# Substitutions in a minibinder against Rhodococcus jostii acylphosphatase

Target, acylphosphatase from Rhodococcus jostii: MERMTAWVHGFVQGVGFRWWTRARALELGLVGYAANQKDGRVLVIAEGPRDKLETLLTLLRSGDTPGAVDLVVEQWDSARGDLTGFVER

Starting minibinder: MSALERARAVEKAIAELSRKYYELGGSSEEKTKAAYDEVVREFGSTDEQELNAIYGLAAKEIRKLANQ

This is the structural model for those sequences.
């Protein structure tokens, strides 16, 4: 079980991006959250199997999101195990 | 209905109703609004994030259909 921290840049706030990200995460069985940042980015925190996390990362870059994603910067860590469900914050 | 089941159902409805209203004609805005309104009615959507997603995804699907 791993943890992905992804900073998503683009036209990603107020456009349904967090809802869409949650829908993908739920389909993949991932836990975590998607949260608007004050600087206009969305932070995605997800925990689960590495292959599912990499699938989510690919989907964030796929062009299929609401809005428009310009860049995703990701970081990998061991899972903390302190998250349940996947929520929009 | 579980959160996963709801998300699946909403997205399925967006795809189906976007195609329906695309085929019925009208401006892109008219097609998008019609699909949006029907999905919102079917699911009783009130959450702003869900409403934004329904509209954005319907608009994206209508645009994709127009470019095929």
């Amino acid at each position: 079980m791993e943890r992905m921290t992804a900073w998503v840049h683009g036209f990603v706030q107020g456009v349904g991006f967090r809802w869409w990200t949650r829908a993908r995460a739920l389909e993949l069985g991932l836990v975590g959250y998607a949260a608007n940042q004050k600087d206009g980015r969305v932070l995605v925190i997800a925990e689960g199997p590495r292959d599912k996390l990499e699938t989510l990362l690919t989907l964030l870059r796929s062009g299929d999101t609401p809005g428009a994603v310009d860049l995703v910067v990701e970081q990998w860590d061991s899972a903390r195990g302190d998250l349940t469900g996947f929520v929009e914050r | 209905m579980s959160a996963l089941e709801r998300a699946r159902a909403v997205e399925k409805a967006i795809a189906e109703l976007s195609r329906k209203y695309y085929e019925l004609g009208g401006s892109s805005e008219e097609k998008t609004k019609a699909a949006y309104d029907e999905v919102v009615r079917e699911f009783g959507s009130t959450d702003e994030q869900e409403l934004n997603a329904i509209y954005g995804l319907a608009a994206k699907e209508i645009r994709k259909l127009a470019n095929q």

All structures and binding effects here were computed, and would need confirming by experiment.

## Ala3Glu and Gln49Asp

With Ala3Glu and Gln49Asp, predicted binding came out stronger than for the starting design. In binder helix 1, Glu3 formed a salt bridge with target Arg22, which alanine had only grazed. In helix 3, Asp49 turned packing against target Arg18 into another salt bridge, despite the target's nearby Glu88. Either charge pair could explain the gain. This mutant became the reference, the design on which further substitutions were made and judged.

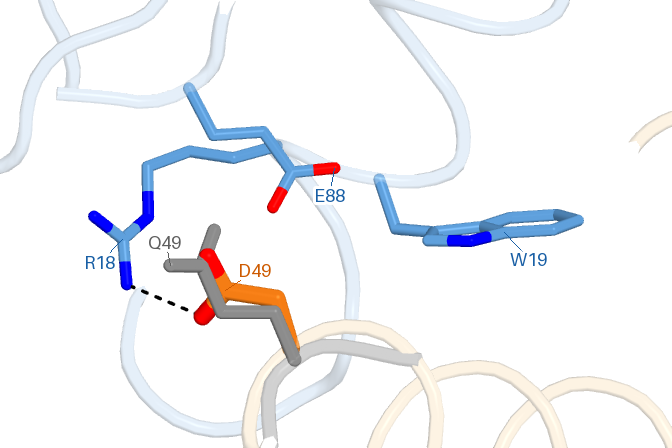
Gln49Asp (old side chain gray, new orange) with target Arg18, Trp19 and Glu88 (blue). In every panel, a dashed line is a polar contact in that particular model; the discussion ignores those that don't recur across predictions.

## Glu50Ile and Leu57Trp

For the Glu50Ile and Leu57Trp mutant, the modelled interface bound far worse. In helix 3, Glu50 had rested against target Trp19, and Leu57 against target Trp20 and Pro66. The mutant could not be placed reliably on the target, leaving the cause unresolved.

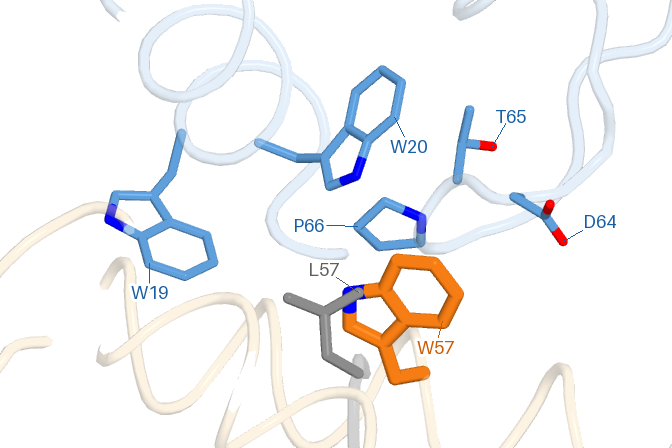
Leu57Trp with target Trp19, Trp20 and Pro66.

## Ala15Lys, Thr32Ile and Asp37Glu

With Ala15Lys, Thr32Ile and Asp37Glu, the binder's predicted hold was essentially unchanged. These positions in helices 1 and 2 made no lasting target contact before or after, and the reference was kept.

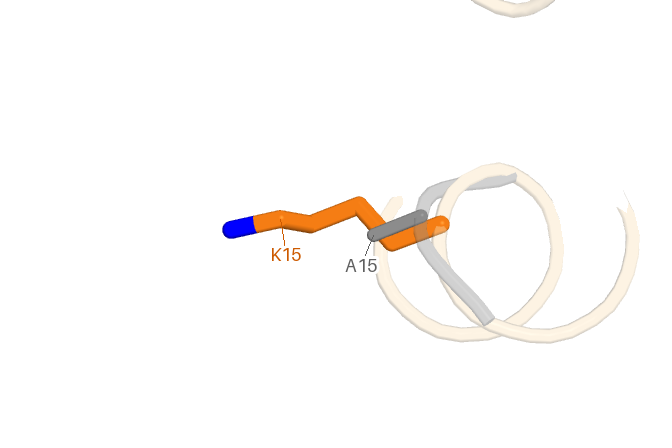
Ala15Lys, with no target residue nearby.

## Glu3Pro and Val10Ile

Glu3Pro with Val10Ile was predicted to leave the binder about as able to bind. Pro3 gave up the salt bridge to target Arg22, suggesting that it mattered little, while Ile10 lay against target Trp19 as valine had. Neither was carried forward.

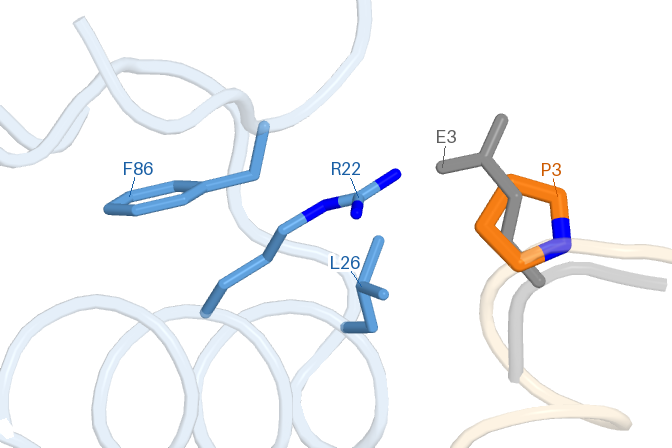
Glu3Pro with target Arg22 and Leu26.

## Glu3Ala and Tyr55Phe

Once Glu3Ala and Tyr55Phe were in the sequence, computed affinity stayed about level, so the reference stood. Position 55 in helix 3 engaged the target in neither form. The salt bridges from binder Glu3 and Arg8 to target Arg22 and Glu27 disappeared, hinting that Asp49 had supplied more of the first gain.

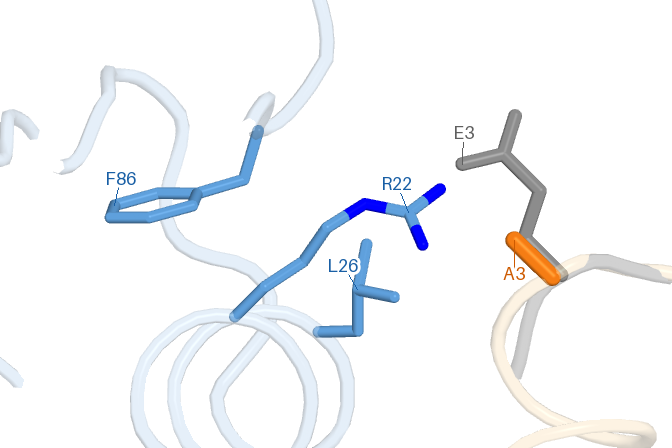
Glu3Ala with target Arg22 and Leu26.

## Glu50Leu and Lys60Arg

Glu50Leu and Lys60Arg appeared to lower predicted affinity and were dropped. Leu50 still touched target Trp19. Lys60 had lain against target Asp64 and Thr65, whereas Arg60 formed a salt bridge with Asp64. Losing the carboxylate at position 50, or binder Leu57's contact with target Trp20, may have outweighed that pairing.

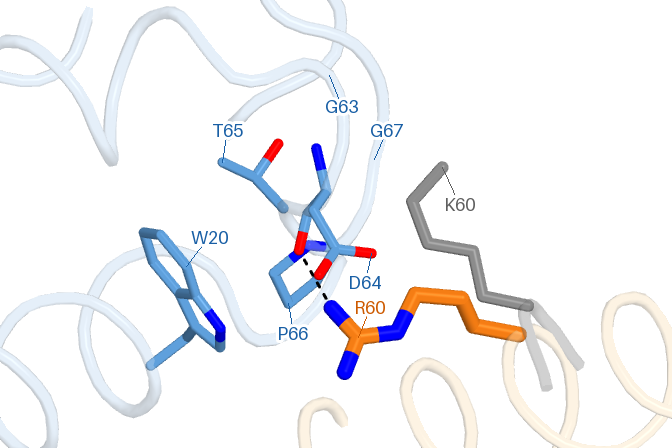
Lys60Arg with target Trp20, Asp64 and Thr65.

## Lys33Val and Asp49Asn

With Lys33Val and Asp49Asn, predicted binding came out about equal to the reference, which was retained. Position 33 in helix 2 stayed outside the interface. Asn49 traded the salt bridge for hydrogen bonds to target Arg18 and Glu88, perhaps offsetting the lost attraction by removing repulsion from Glu88.

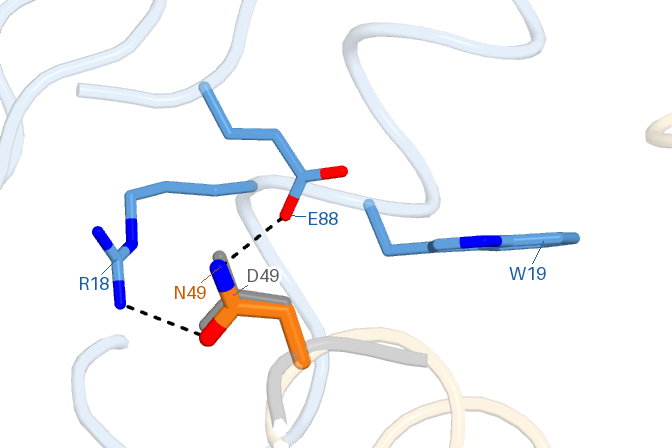
Asp49Asn with target Arg18, Trp19 and Glu88.

## Leu4Tyr and Glu50Leu

For the Leu4Tyr and Glu50Leu mutant, the modelled interface bound far worse. Tyr4 in helix 1 kept leucine's contacts with target Leu26 and Glu27, and Leu50 remained against target Trp19, so the contacts explained little. Glu50 had again been replaced in a weaker mutant, though never alone.

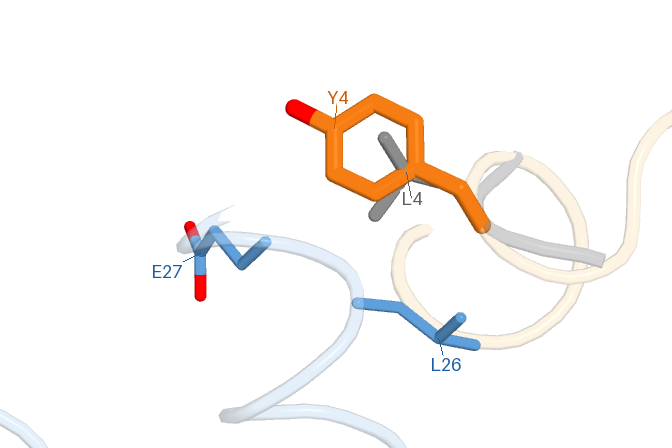
Leu4Tyr with target Leu26 and Glu27.

## Leu57Val and Lys60Asn

With Leu57Val and Lys60Asn, the predicted hold loosened greatly. Val57 scarcely reached target Trp20 and Pro66, and Asn60 exchanged packing against target Asp64 and Thr65 for a hydrogen bond to the Asp64 backbone. The shorter side chains probably left this patch poorly covered.

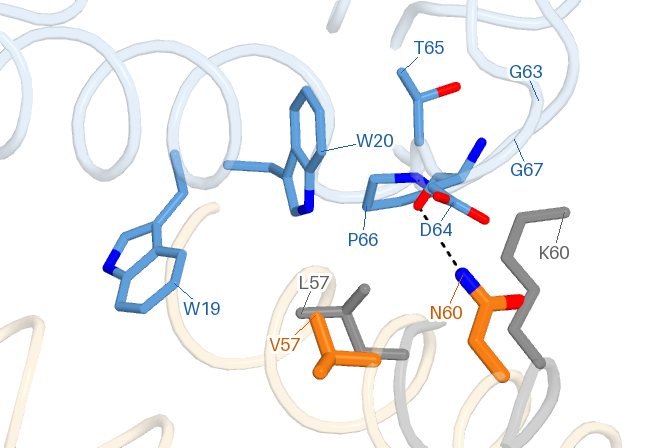
Leu57Val and Lys60Asn with target Trp20, Asp64, Thr65 and Pro66.

## Thr32Ile and Ala59Lys

Thr32Ile with Ala59Lys was expected to leave the binder about equally able to bind, and neither was kept. These positions in helices 2 and 3 had no steady target partner before or after. Binder Arg8 lost its salt bridge to target Glu27 without evident cost.

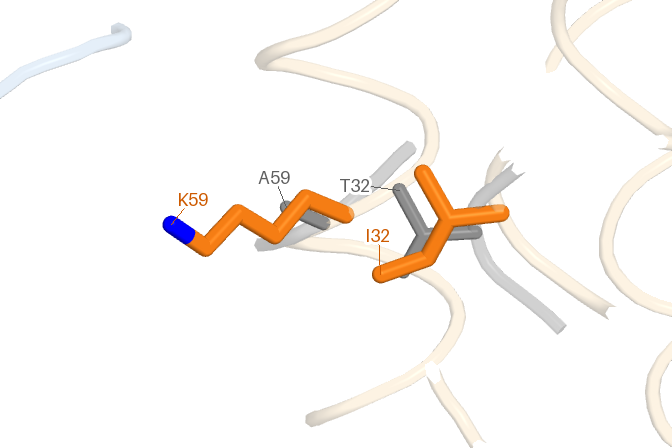
Thr32Ile and Ala59Lys, with no target residue nearby.

## Glu3Ala and Val10Ile

Once Glu3Ala and Val10Ile were in place, computed affinity was much the same, and the reference remained. Ala3 again gave up the pairing with target Arg22, while Ile10 preserved the hydrophobic contact with target Trp19.

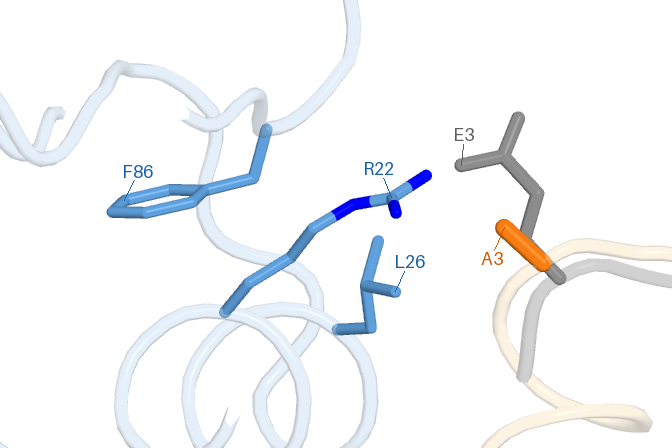
Glu3Ala with target Arg22, Leu26 and Phe86.

## Lys31Thr and Asn52Ala

Lys31Thr and Asn52Ala seemed to leave predicted affinity where it was, so the reference stood. Position 31 in helix 2 lay outside the interface. Ala52 in helix 3 still touched target Val15 but lost asparagine's hydrogen bond to the target Gly14 backbone, which was apparently dispensable.

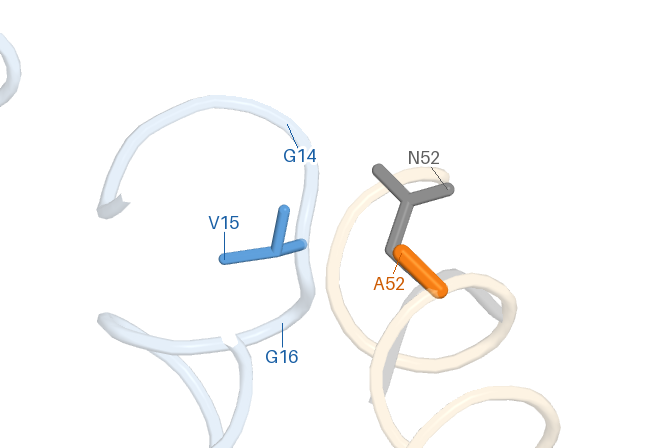
Asn52Ala with target Gly14, Val15 and Gly16.

## Glu3Asp and Glu11Leu

With Glu3Asp and Glu11Leu, predicted binding came out far weaker than for the reference, and no dependable binding arrangement emerged. Glu11 in helix 1 had touched target Trp19 and formed a salt bridge with target Arg24, which leucine cannot do. Since position 3 had tolerated other changes, Glu11Leu was the likelier cause.

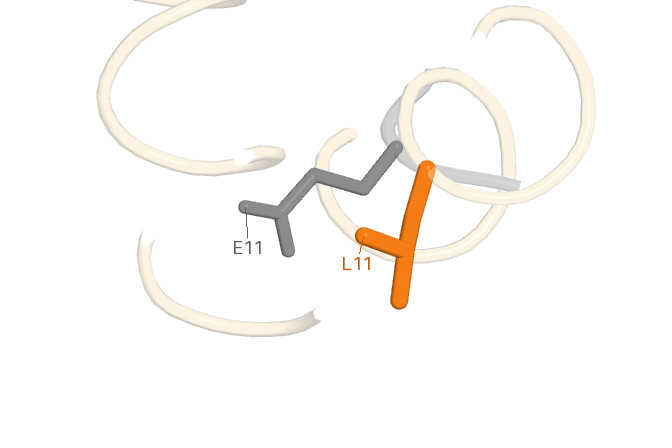
Glu11Leu, with the old binder overlaid on the new pose and no target residue nearby.

## Asp49Lys and Gly56Met

For the Asp49Lys and Gly56Met mutant, the modelled interface bound worse. Lys49 lost the salt bridge and put a positive charge beside target Arg18. That probably outweighed any benefit from Met56 in helix 3, which reached target Val15 where glycine had made no steady contact.

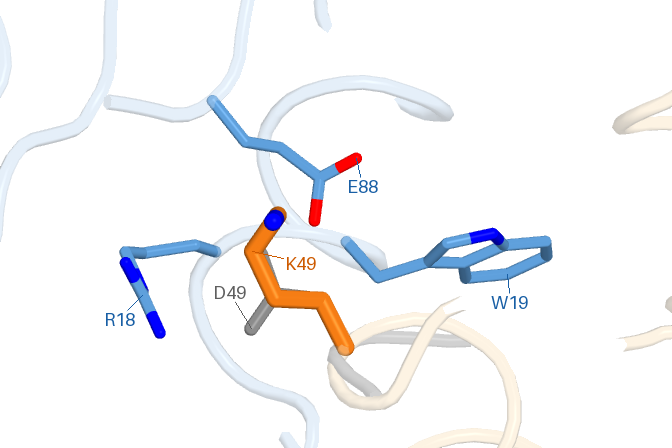
Asp49Lys with target Arg18, Trp19 and Glu88.

## Glu11Trp and Lys60Tyr

With Glu11Trp and Lys60Tyr, the predicted hold loosened sharply. Trp11 lay against target Trp20 and Arg24 but could not replace the salt bridge. Tyr60 hydrogen-bonded to target Asp64 and lost contact with target Thr65. The result again pointed to a need for Glu11, although either substitution could have contributed.

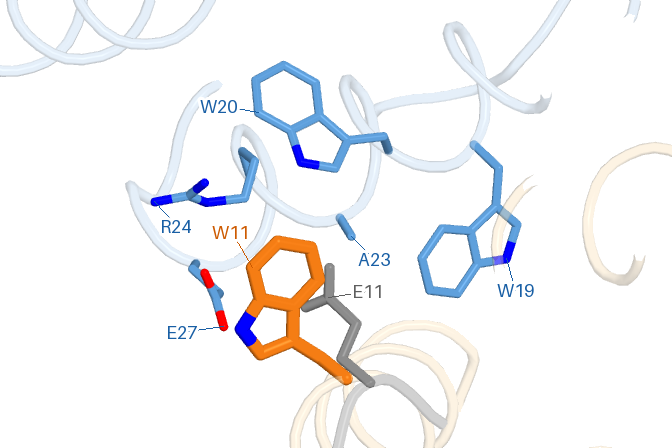
Glu11Trp with target Trp19, Trp20 and Arg24.

## Val10Ile, Gly56Trp and Ile62Phe

Val10Ile, Gly56Trp and Ile62Phe were predicted to leave the binder better able to bind. Where glycine had offered no side chain, Trp56 spread across target Trp20, Asp64, Thr65 and Pro66, taking over Trp20 and Pro66 from binder Leu57. Ile10 stayed against target Trp19 and position 62 made no steady contact, so the broad indole ring was the likeliest contributor. All three entered the new reference.

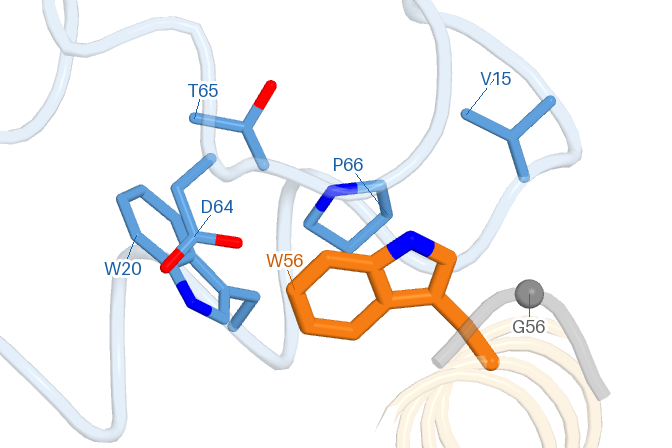
Gly56Trp with target Trp20, Asp64, Thr65 and Pro66.

## Asp47Arg, Asp49Tyr and Lys60Arg

Once Asp47Arg, Asp49Tyr and Lys60Arg were in the sequence, computed affinity fell. Arg47, in a binder loop, removed a like charge near target Glu88, and Arg60 kept the salt bridge that lysine now made with target Asp64. Tyr49, however, lost the salt bridge to target Arg18 and hydrogen bonds to the target backbone at Gly16, Arg18 and Trp19, plausibly the main cost.

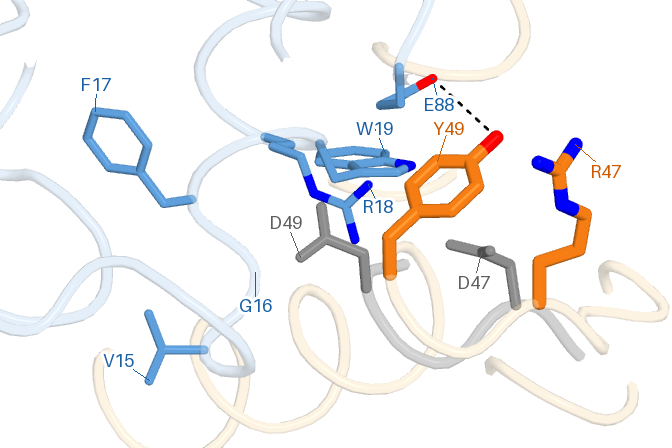
Asp49Tyr and Asp47Arg with target Gly16, Arg18, Trp19 and Glu88.

## Leu51Lys and Asn52Ala

Leu51Lys and Asn52Ala appeared to raise predicted affinity, and both were kept. Position 51 in helix 3 had no steady target contact in either form. Ala52 stayed against target Val15 but lost the hydrogen bond to target Gly14. The contacts did not explain the gain, and Asn52Ala had made no clear difference alongside Lys31Thr.

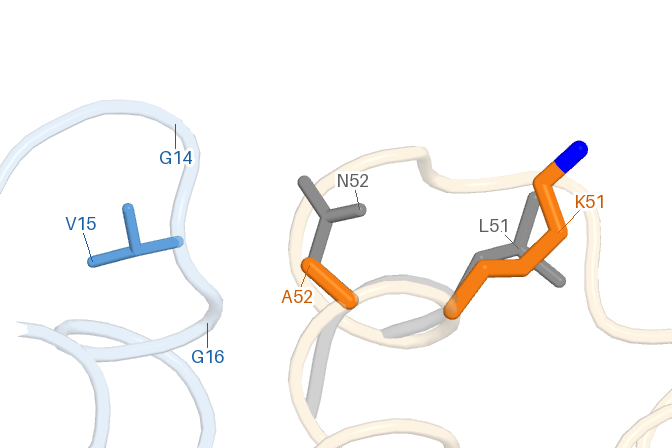
Asn52Ala and Leu51Lys with target Gly14, Val15 and Gly16.

## The final design and what the predictions favored

The best design carried Ala3Glu, Val10Ile, Gln49Asp, Leu51Lys, Asn52Ala, Gly56Trp and Ile62Phe, and was predicted to bind far better than the starting minibinder.

Final sequence: MSELERARAIEKAIAELSRKYYELGGSSEEKTKAAYDEVVREFGSTDEDEKAAIYWLAAKEFRKLANQ

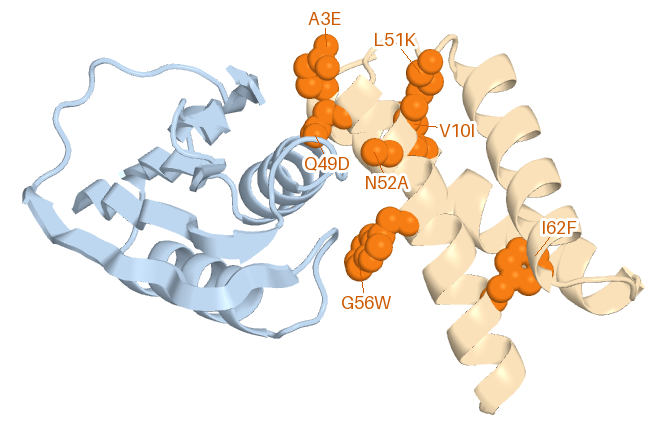
The final complex, with the target pale blue, the binder pale orange and substituted side chains as orange spheres.

The predictions favored covering target Trp19 and Trp20 with binder helices 1 and 3. Small Ala7 and Ala53, with valine or isoleucine at binder position 10, lay against Trp19. A large hydrophobic side chain, first binder Leu57 and later Trp56, covered target Trp20 and Pro66.

Around this core, they favored binder Glu11 facing target Arg24, a short aspartate or asparagine at position 49 facing target Arg18, Glu50 hydrogen-bonding to target Trp19, and Lys60 beside target Asp64. Binder Leu4 covered target Leu26 and Glu27, while position 3 and the tested helix 2 positions were tolerant.

Because substitutions always came in groups, these preferences remained inferences. On that basis, the predictions argued against replacing binder Glu11 or Glu50 with hydrophobic residues, putting lysine or tyrosine at position 49, and shortening Leu57 and Lys60 together.